Nanobody design against an Asp23/Gls24 family envelope stress response protein

A tyrosine in a loop was the only aromatic residue at the binding site on this Asp23/Gls24 family envelope stress response protein. The site also took in a strand and a helix face bearing valines and arginines. All structures and outcomes here were computed, and none has been tested by experiment.

Target: MRAVPAEGLAPAAHRGVLQIGGRVVEKIAARAAREATTEVAPDTVLRAPKAGATMHHDHATVNLDVDVPYPGPVVEIARTIRQRVRADVEYLTGMPVVRVDVTVARLTRGGHGKRRVQ

Starting nanobody: QVQLQESGGGLVQAGGSLRVSCAASGRTSSIAITAWFRQAPGKEREFLAAMTSDGDKIYGDSVRGRFTISRDYAKNSVDLQLDGLRPEDTAVYYCAAAESVTDLFVESDYDYWGQGTQVTVSS

Here is the predicted structure of the unmutated complex.
């Protein structure tokens, strides 16, 4: 014999849960990285950046594979890419980004910047 | 002020793997970049890879896809995993560090150097 529960008012709908997919974060991150690298190397053909994201309940981490022009301030460029990607993802999605890992997978010559022994 | 010590070199057969490690001691908080170079007999010292204090990784062209740089937090070291080794990879592998660099490939931009660790790849 099954008891029929008393009907009552359901609790008020409380909160929307903003669900940001990893693919959205990846697209924003890749675009931000491309824009940052284009600003520093407008005349150099660079492969499009690749982005991955790991989504957690309340934050994300981002990884990037980028090409960077050489010779040039590679470390400063990587730092700039990190800062822009974090800023753009957080601004556009509201998702905190706790880490952006940048890998410069390729140094692309914009001129003759081969290493030299000094 | 900062001391670097490489380890992990040795003799390995072609196709094999080694991991070389760079432990830093002293006033390491000012280091912005740690890099691996190598020098084969009669050749110039060659940039391989670098890791920034922010965790960014930079690879040189000659080792793309075969060598992997990483930080080992347990050992407080910057390691280079050498895979698919060939006899032409035989060299002394050097760790270097700097508070800033203008050109990753320029040896004089690096403030600190280790003594090197020999890697020998037999056919």
């Amino acid at each position: 014999m099954r008891a029929v529960p008393a009907e009552g008012l359901a609790p008020a709908a409380h909160r929307g849960v903003l669900q940001i997919g990893g693919r959205v974060v990846e697209k924003i991150a890749a675009r931000a990285a491309r824009e940052a690298t284009t600003e520093v190397a407008p005349d150099t053909v660079l492969r499009a950046p690749k982005a991955g994201a790991t989504m957690h309940h309340d934050h994300a981490t981002v990884n990037l594979d980028v090409d960077v022009p050489y010779p040039g301030p590679v470390v400063e460029i990587a730092r700039t890419i990190r800062q822009r990607v974090r800023a753009d993802v957080e601004y556009l999605t509201g998702m905190p980004v706790v880490r952006v890992d940048v890998t410069v997978a390729r140094l692309t010559r914009g001129g003759h910047g081969k290493r030299r022994v000094q | 002020q900062v001391q670097l010590q490489e380890s992990g070199g040795g003799l390995v057969q072609a196709g094999g793997s080694l991991r070389v490690s760079c432990a830093a001691s002293g006033r390491t908080s000012s280091i912005a970049i740690t890099a691996w170079f190598r020098q084969a007999p009669g050749k110039e010292r060659e940039f391989l890879a670098a890791m920034t204090s922010d965790g960014d990784k930079i690879y040189g062209d000659s080792v793309r896809g075969r060598f992997t740089i990483s930080r080992d937090y347990a050992k407080n070291s910057v390691d280079l995993q050498l895979d698919g080794l060939r006899p032409e990879d035989t060299a002394v592998y050097y760790c270097a560090a700097a508070e800033s660099v203008t050109d990753l490939f320029v040896e004089s931009d690096y403030d600190y150097w280790g003594q090197g660790t020999q890697v020998t790849v037999s056919s």

Numbering runs sequentially along each chain, with no antibody scheme. In the starting model, the nanobody's CDR2 met the target's helix (V74 to R82) and paired with its strand (V102 to V104), while CDR3 reached the target's Y70, V74 and L107. Substitutions always refer to the binder. Each variant was built on, and compared with, the best design so far, called the template.

1. With F105L in CDR3, predicted affinity was much higher. Leucine lay against the target's Y70 and L107, just as phenylalanine had, so the list of partners did not explain the gain. A smaller, more flexible hydrophobic side chain may simply have fitted better between them. This variant became the template.

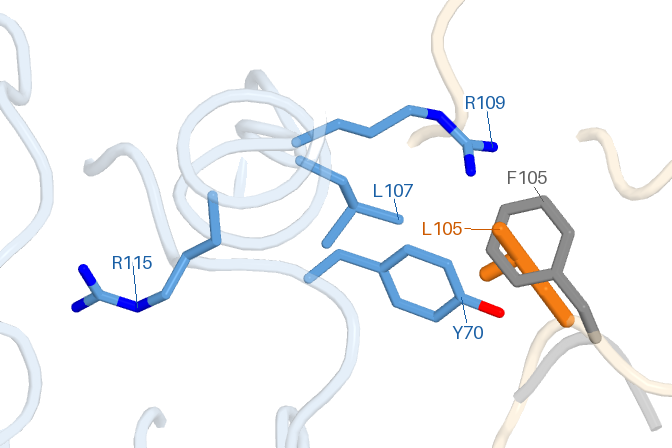
Close-up of F105L near the target's Y70 and L107, with the old side chain gray, the new one orange and target residues blue. In every panel, a dashed line is a polar contact in that particular model; some don't hold up in repeat predictions, and the text doesn't count them.

2. D56F in CDR2 and V106P in CDR3 together improved the modelled interface. The aspartate had touched the target's A78 and formed a salt bridge with R82. Phenylalanine gave up that bridge but spread across V75, A78, R79, R82 and V102, plausibly covering the nonpolar stems of the arginines too. The proline only grazed the target's Y70. The ring was the likelier cause, though it was not tested alone, and both substitutions were carried forward.

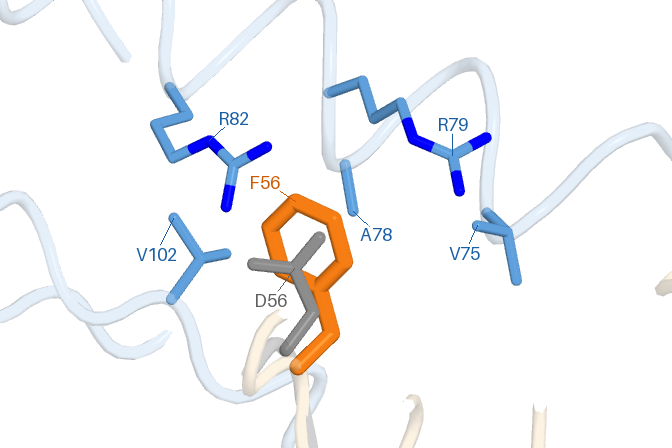
D56F beside the target's V75, A78, R79, R82 and V102.

3. The CDR3 pair L104Y and L105W was predicted to be severely damaging. The leucines had rested on the target's V74 and Y70, respectively, and the variant could not be placed reliably. Two bulky rings may have overcrowded this corner.

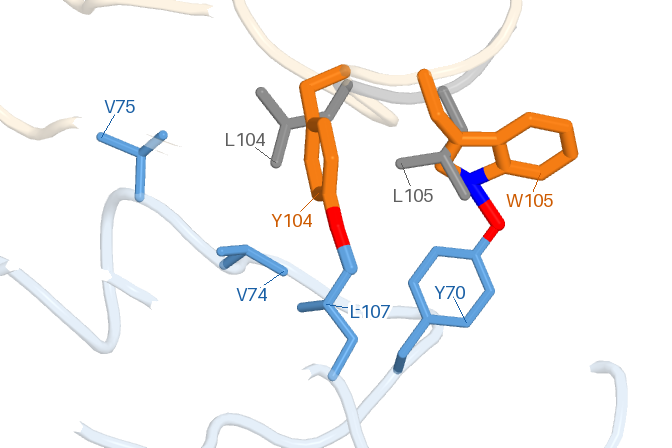
L104Y and L105W with the target's Y70, V74, V75 and L107.

4. Computed binding went down when F56D was combined with V101D, D103S and D109E in CDR3. Position 56 traded its broad hydrophobic coverage for a salt bridge with the target's R82, and the binder's D54 lost its backbone hydrogen bond to that arginine. The new D101 put a charge against the target's nonpolar V75, S103 scarcely reached Y70, and E109 made no lasting contact. Poorer packing was a plausible cause.

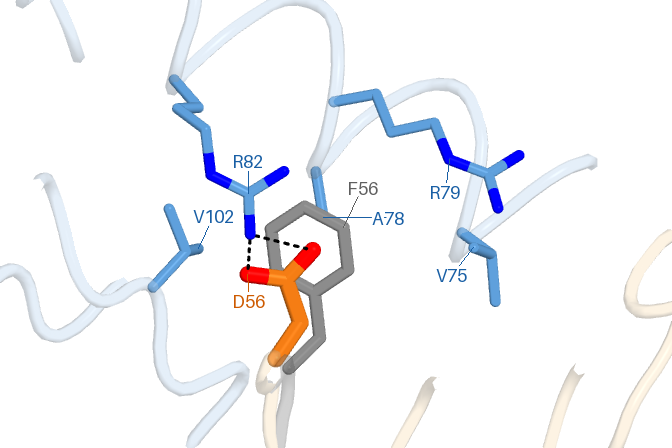
F56D among the target's V75, A78, R79, R82 and V102.

5. A variant with T52E and D54N in CDR2 was predicted to bind far more weakly. No dependable pose emerged. In the template, T52 sat on the target's V75 and D54 formed salt bridges with R79 and R82. The pair probably removed charge where it was useful and added it beside a hydrophobic surface.

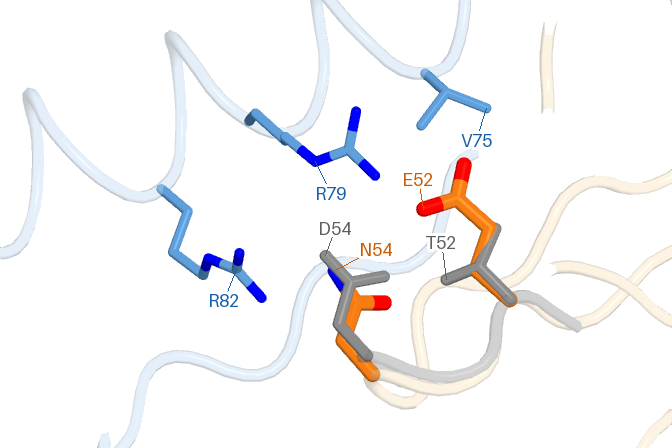
T52E and D54N, overlaid on the template's pose, near the target's V75, R79 and R82.

6. After F56W and L105E, the modelled interface deteriorated sharply, leaving the pose uncertain. Tryptophan may have been too large for the space between the target's helix and strand, and glutamate was an unlikely substitute for leucine against Y70. Either could have been responsible.

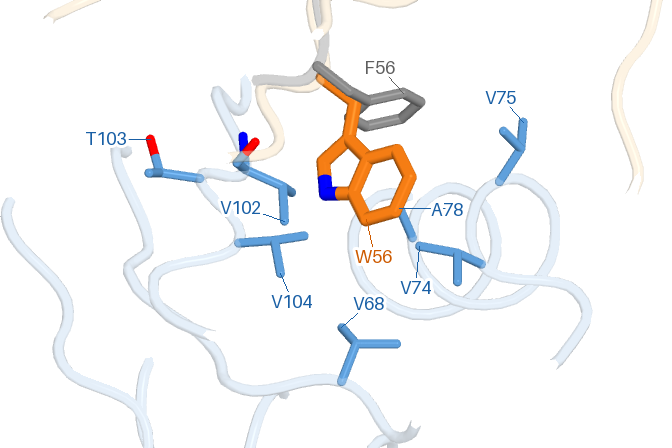
F56W with the target's V74, V75, A78, V102 and V104.

7. F56R alone made predicted affinity much lower. The phenylalanine had covered the target's V75, A78 and V102 and leaned on R79 and R82; with arginine, the binder found no convincing placement. A positive charge presumably suited neither the nonpolar patch nor the arginines bordering it.

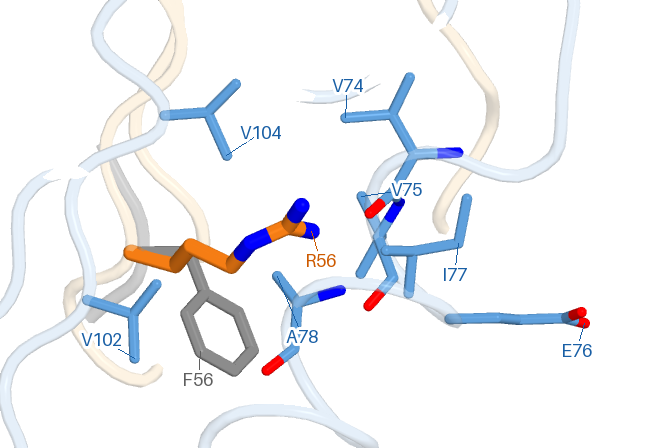
F56R, superposed on the template's pose, with the target's V74, V75, A78 and V102.

8. The combination of D54S, G55K, L104I and L105V was predicted to bind more weakly. Serine lost the salt bridges to the target's R79 and R82, and lysine, like the glycine before it, only brushed V102. The binder's I104 and V105 kept their contacts with the target's V74 and Y70, but its T52 came off V75. The missing charge pairing was the most evident explanation.

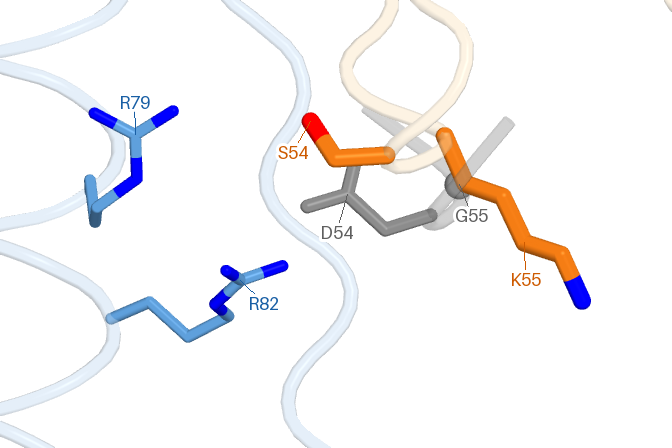
D54S and G55K next to the target's R79 and R82.

9. With D54S, I58L, D103A and P106G, computed binding went down steeply, and no trustworthy pose remained. Besides removing the acid facing the target's arginines, the set reshaped CDR2's I58, which had nestled among the target's V74, V104 and L107. It also trimmed two binder residues near the target's Y70 and may have loosened CDR3. These effects could not be separated.

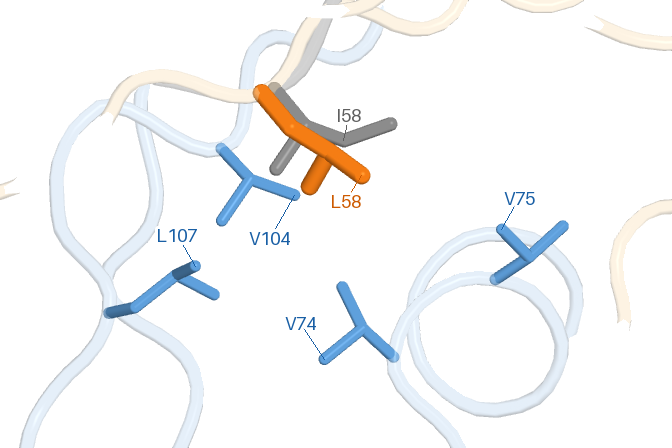
I58L, placed on the template's pose, among the target's V74, V75, V104 and L107.

10. Together, D54N, G55D, F56M and V101A were predicted to be highly damaging. Asparagine kept only a glancing contact with the target's R82, and the neighboring new aspartate did not take over the salt bridges. Methionine reached the target's A78, R79 and V102 but missed V75 and R82, while alanine hardly met V75. The binder's L104 left the target's V74, although its D103 gained G72. Charge pairing and packing both appeared to suffer.

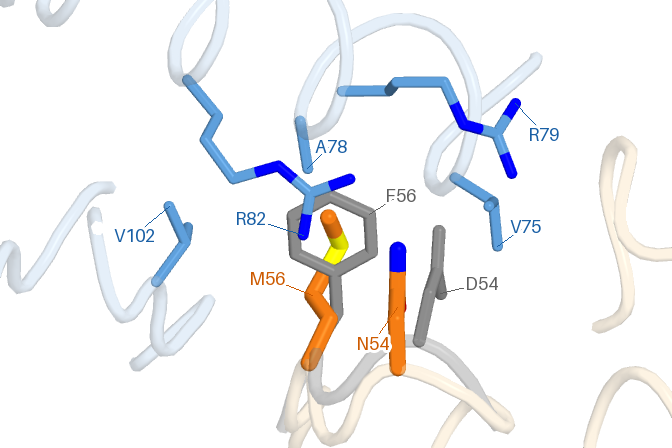
F56M and D54N with the target's V75, A78, R79, R82 and V102.

11. Predicted affinity was far lower for D54E, F56D, T102S and Y110F. Glutamate preserved the salt bridges to the target's R79 and R82, but aspartate at 56 retained only A78 and a bridge to R82. In CDR3, S102 skimmed the target's P73, D103 picked up G72, and F110 stayed clear. The added salt bridge seemed a poor exchange for the ring's coverage.

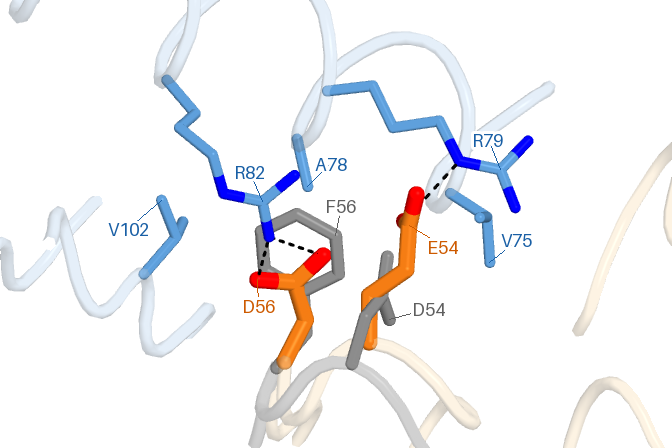
F56D and D54E facing the target's V75, A78, R79, R82 and V102.

12. S29F in CDR1, together with F56D, L105F and D109E, caused the modelled interface to deteriorate greatly. Binder positions 29 and 109 made no stable contact. D56 touched the target's A78 and V102 and bridged to R82, but left V75 and R79, while F105 lay on Y70 and L107. Restoring these two starting residues probably undid the earlier gains.

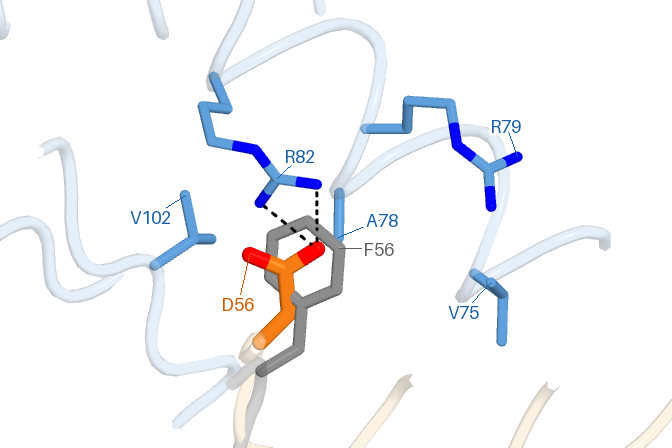
F56D against the target's V75, A78, R79, R82 and V102.

13. The variant carrying D54Q and I58Y was predicted to bind much more weakly, and its position on the target was unresolved. Glutamine lacked the charge to pair with the target's R79 and R82. Tyrosine may also have overfilled the space that isoleucine had occupied among V74, V104 and L107.

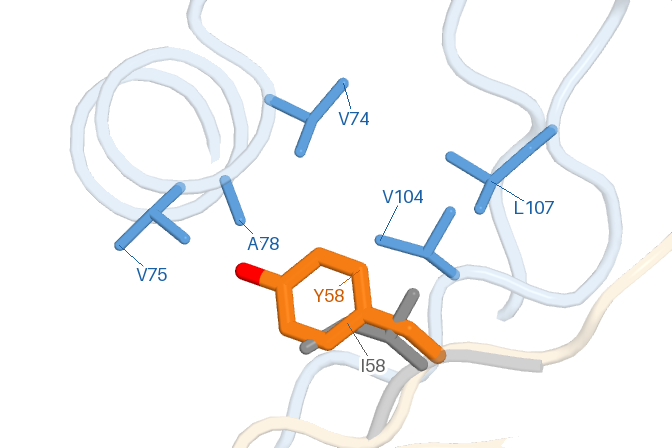
I58Y with the target's V74, V75, A78, V104 and L107.

14. Rewriting a stretch of CDR2 with D54V, G55P, F56G and K57D sent computed binding far down. No credible complex was obtained. The acid and the ring were both gone, and proline in place of glycine may have distorted the turn. That could have upset the backbone hydrogen bonds from binder position 57 to the target's V102 and V104.

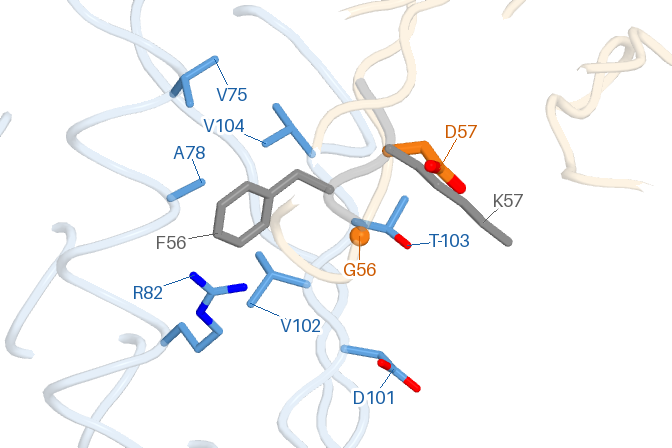
F56G and K57D, mapped onto the template's pose, near the target's A78, R82, V102, T103 and V104.

15. D54E, S100K, L104I and D109E were jointly predicted to be advantageous. Glutamate held the salt bridges to the target's R79 and R82, though not the backbone hydrogen bond to R82, and isoleucine took leucine's place on V74. The binder's K100 and E109 had no persistent partners on the target. The contacts offered no clear reason for the gain, and all four substitutions passed into the new template.

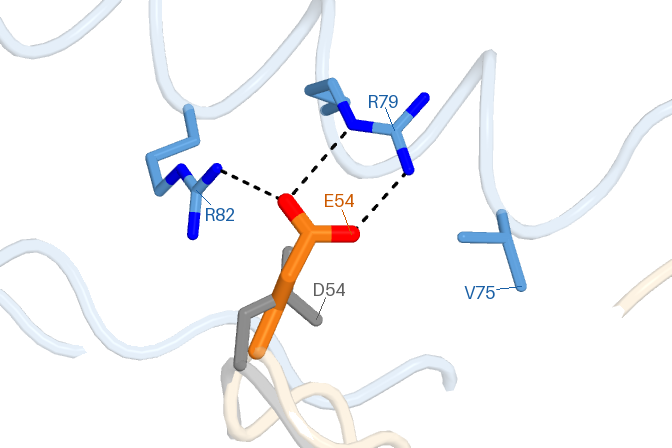
D54E with the target's V75, R79 and R82.

16. With I58R and L105F, predicted affinity was much lower, and the model did not settle on a pose. Arginine brought a charge to the hydrophobic cluster of the target's V74, V104 and L107, which was probably costly. Phenylalanine at 105, beside the target's Y70 and L107, had already fared worse than leucine on its own.

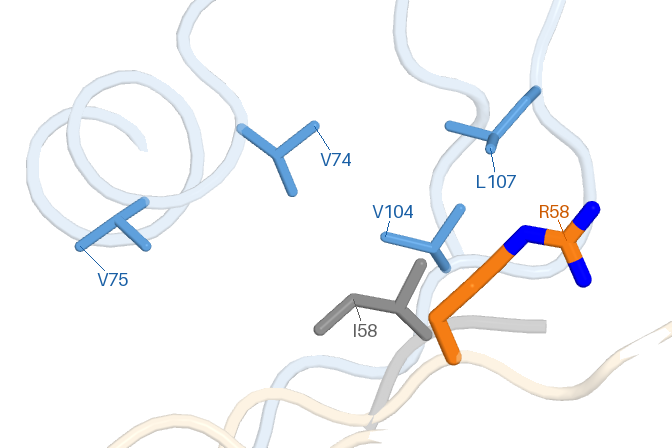
I58R beside the target's V74, V75, V104 and L107.

17. The modelled interface deteriorated markedly with T52Y and K57H. Histidine kept the backbone pairing and added a hydrogen bond to the target's T103, and the binder's E54 gained a backbone hydrogen bond to R82. Tyrosine still touched the target's V75, but the binder's V101 and I104 lost V75 and V74, respectively. The larger ring may have pushed CDR3 off the helix, outweighing the new bonds.

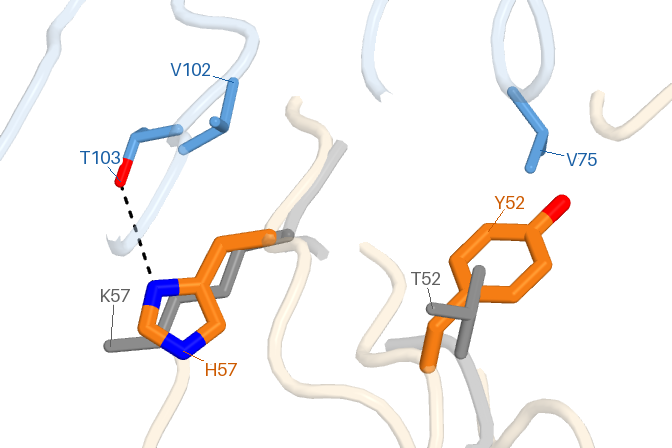
K57H and T52Y with the target's V75, V102 and T103.

18. Y59Q in CDR2 and I104L in CDR3 were predicted to be tolerated, with computed binding essentially unchanged. Like tyrosine, glutamine lay on the target's T103 and A105 and paired with V104 through its backbone, suggesting that the ring was dispensable. Leucine kept the contact with the target's V74. The template was retained.

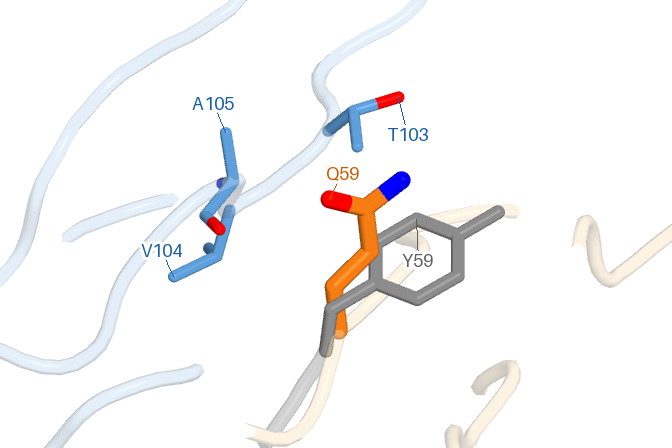
Y59Q alongside the target's T103, V104 and A105.

The best design overall was variant 15, carrying D54E, D56F, S100K, L104I, F105L, V106P and D109E. It had a confidently modelled interface and was predicted to bind far more tightly than the starting nanobody.

Final nanobody: QVQLQESGGGLVQAGGSLRVSCAASGRTSSIAITAWFRQAPGKEREFLAAMTSEGFKIYGDSVRGRFTISRDYAKNSVDLQLDGLRPEDTAVYYCAAAEKVTDILPESEYDYWGQGTQVTVSS

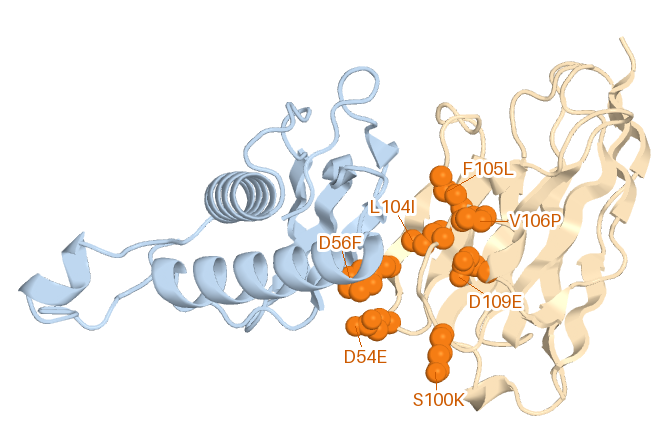
The whole final complex, with the target pale blue, the binder pale orange and side chains that differ from the start as orange spheres.

Against this target, the predictions favored a CDR2 that paired with the strand and covered the adjacent helix. Binder positions 57 and 59 supplied backbone hydrogen bonds to the target's V102 and V104, with some side-chain freedom at 59. Position 54 was best as an acid, aspartate or glutamate, facing the target's R79 and R82. Position 56 favored phenylalanine across the target's V75, A78 and V102, and isoleucine at 58 fitted among V74, V104 and L107.

Around that core, the predictions favored modest side chains: threonine at 52 and valine at 101 on the target's V75, leucine or isoleucine at 104 on V74, and leucine at 105 between Y70 and L107. The binder's D103 added a hydrogen bond to the target's Y70. The clearest things to avoid were arginine at 56 and phenylalanine at 105, each tested alone. Evidence from combined substitutions also argued against a neutral residue at 54, aspartate or tryptophan at 56, and large rings or charges at 52, 58 and 105, as well as tyrosine at 104.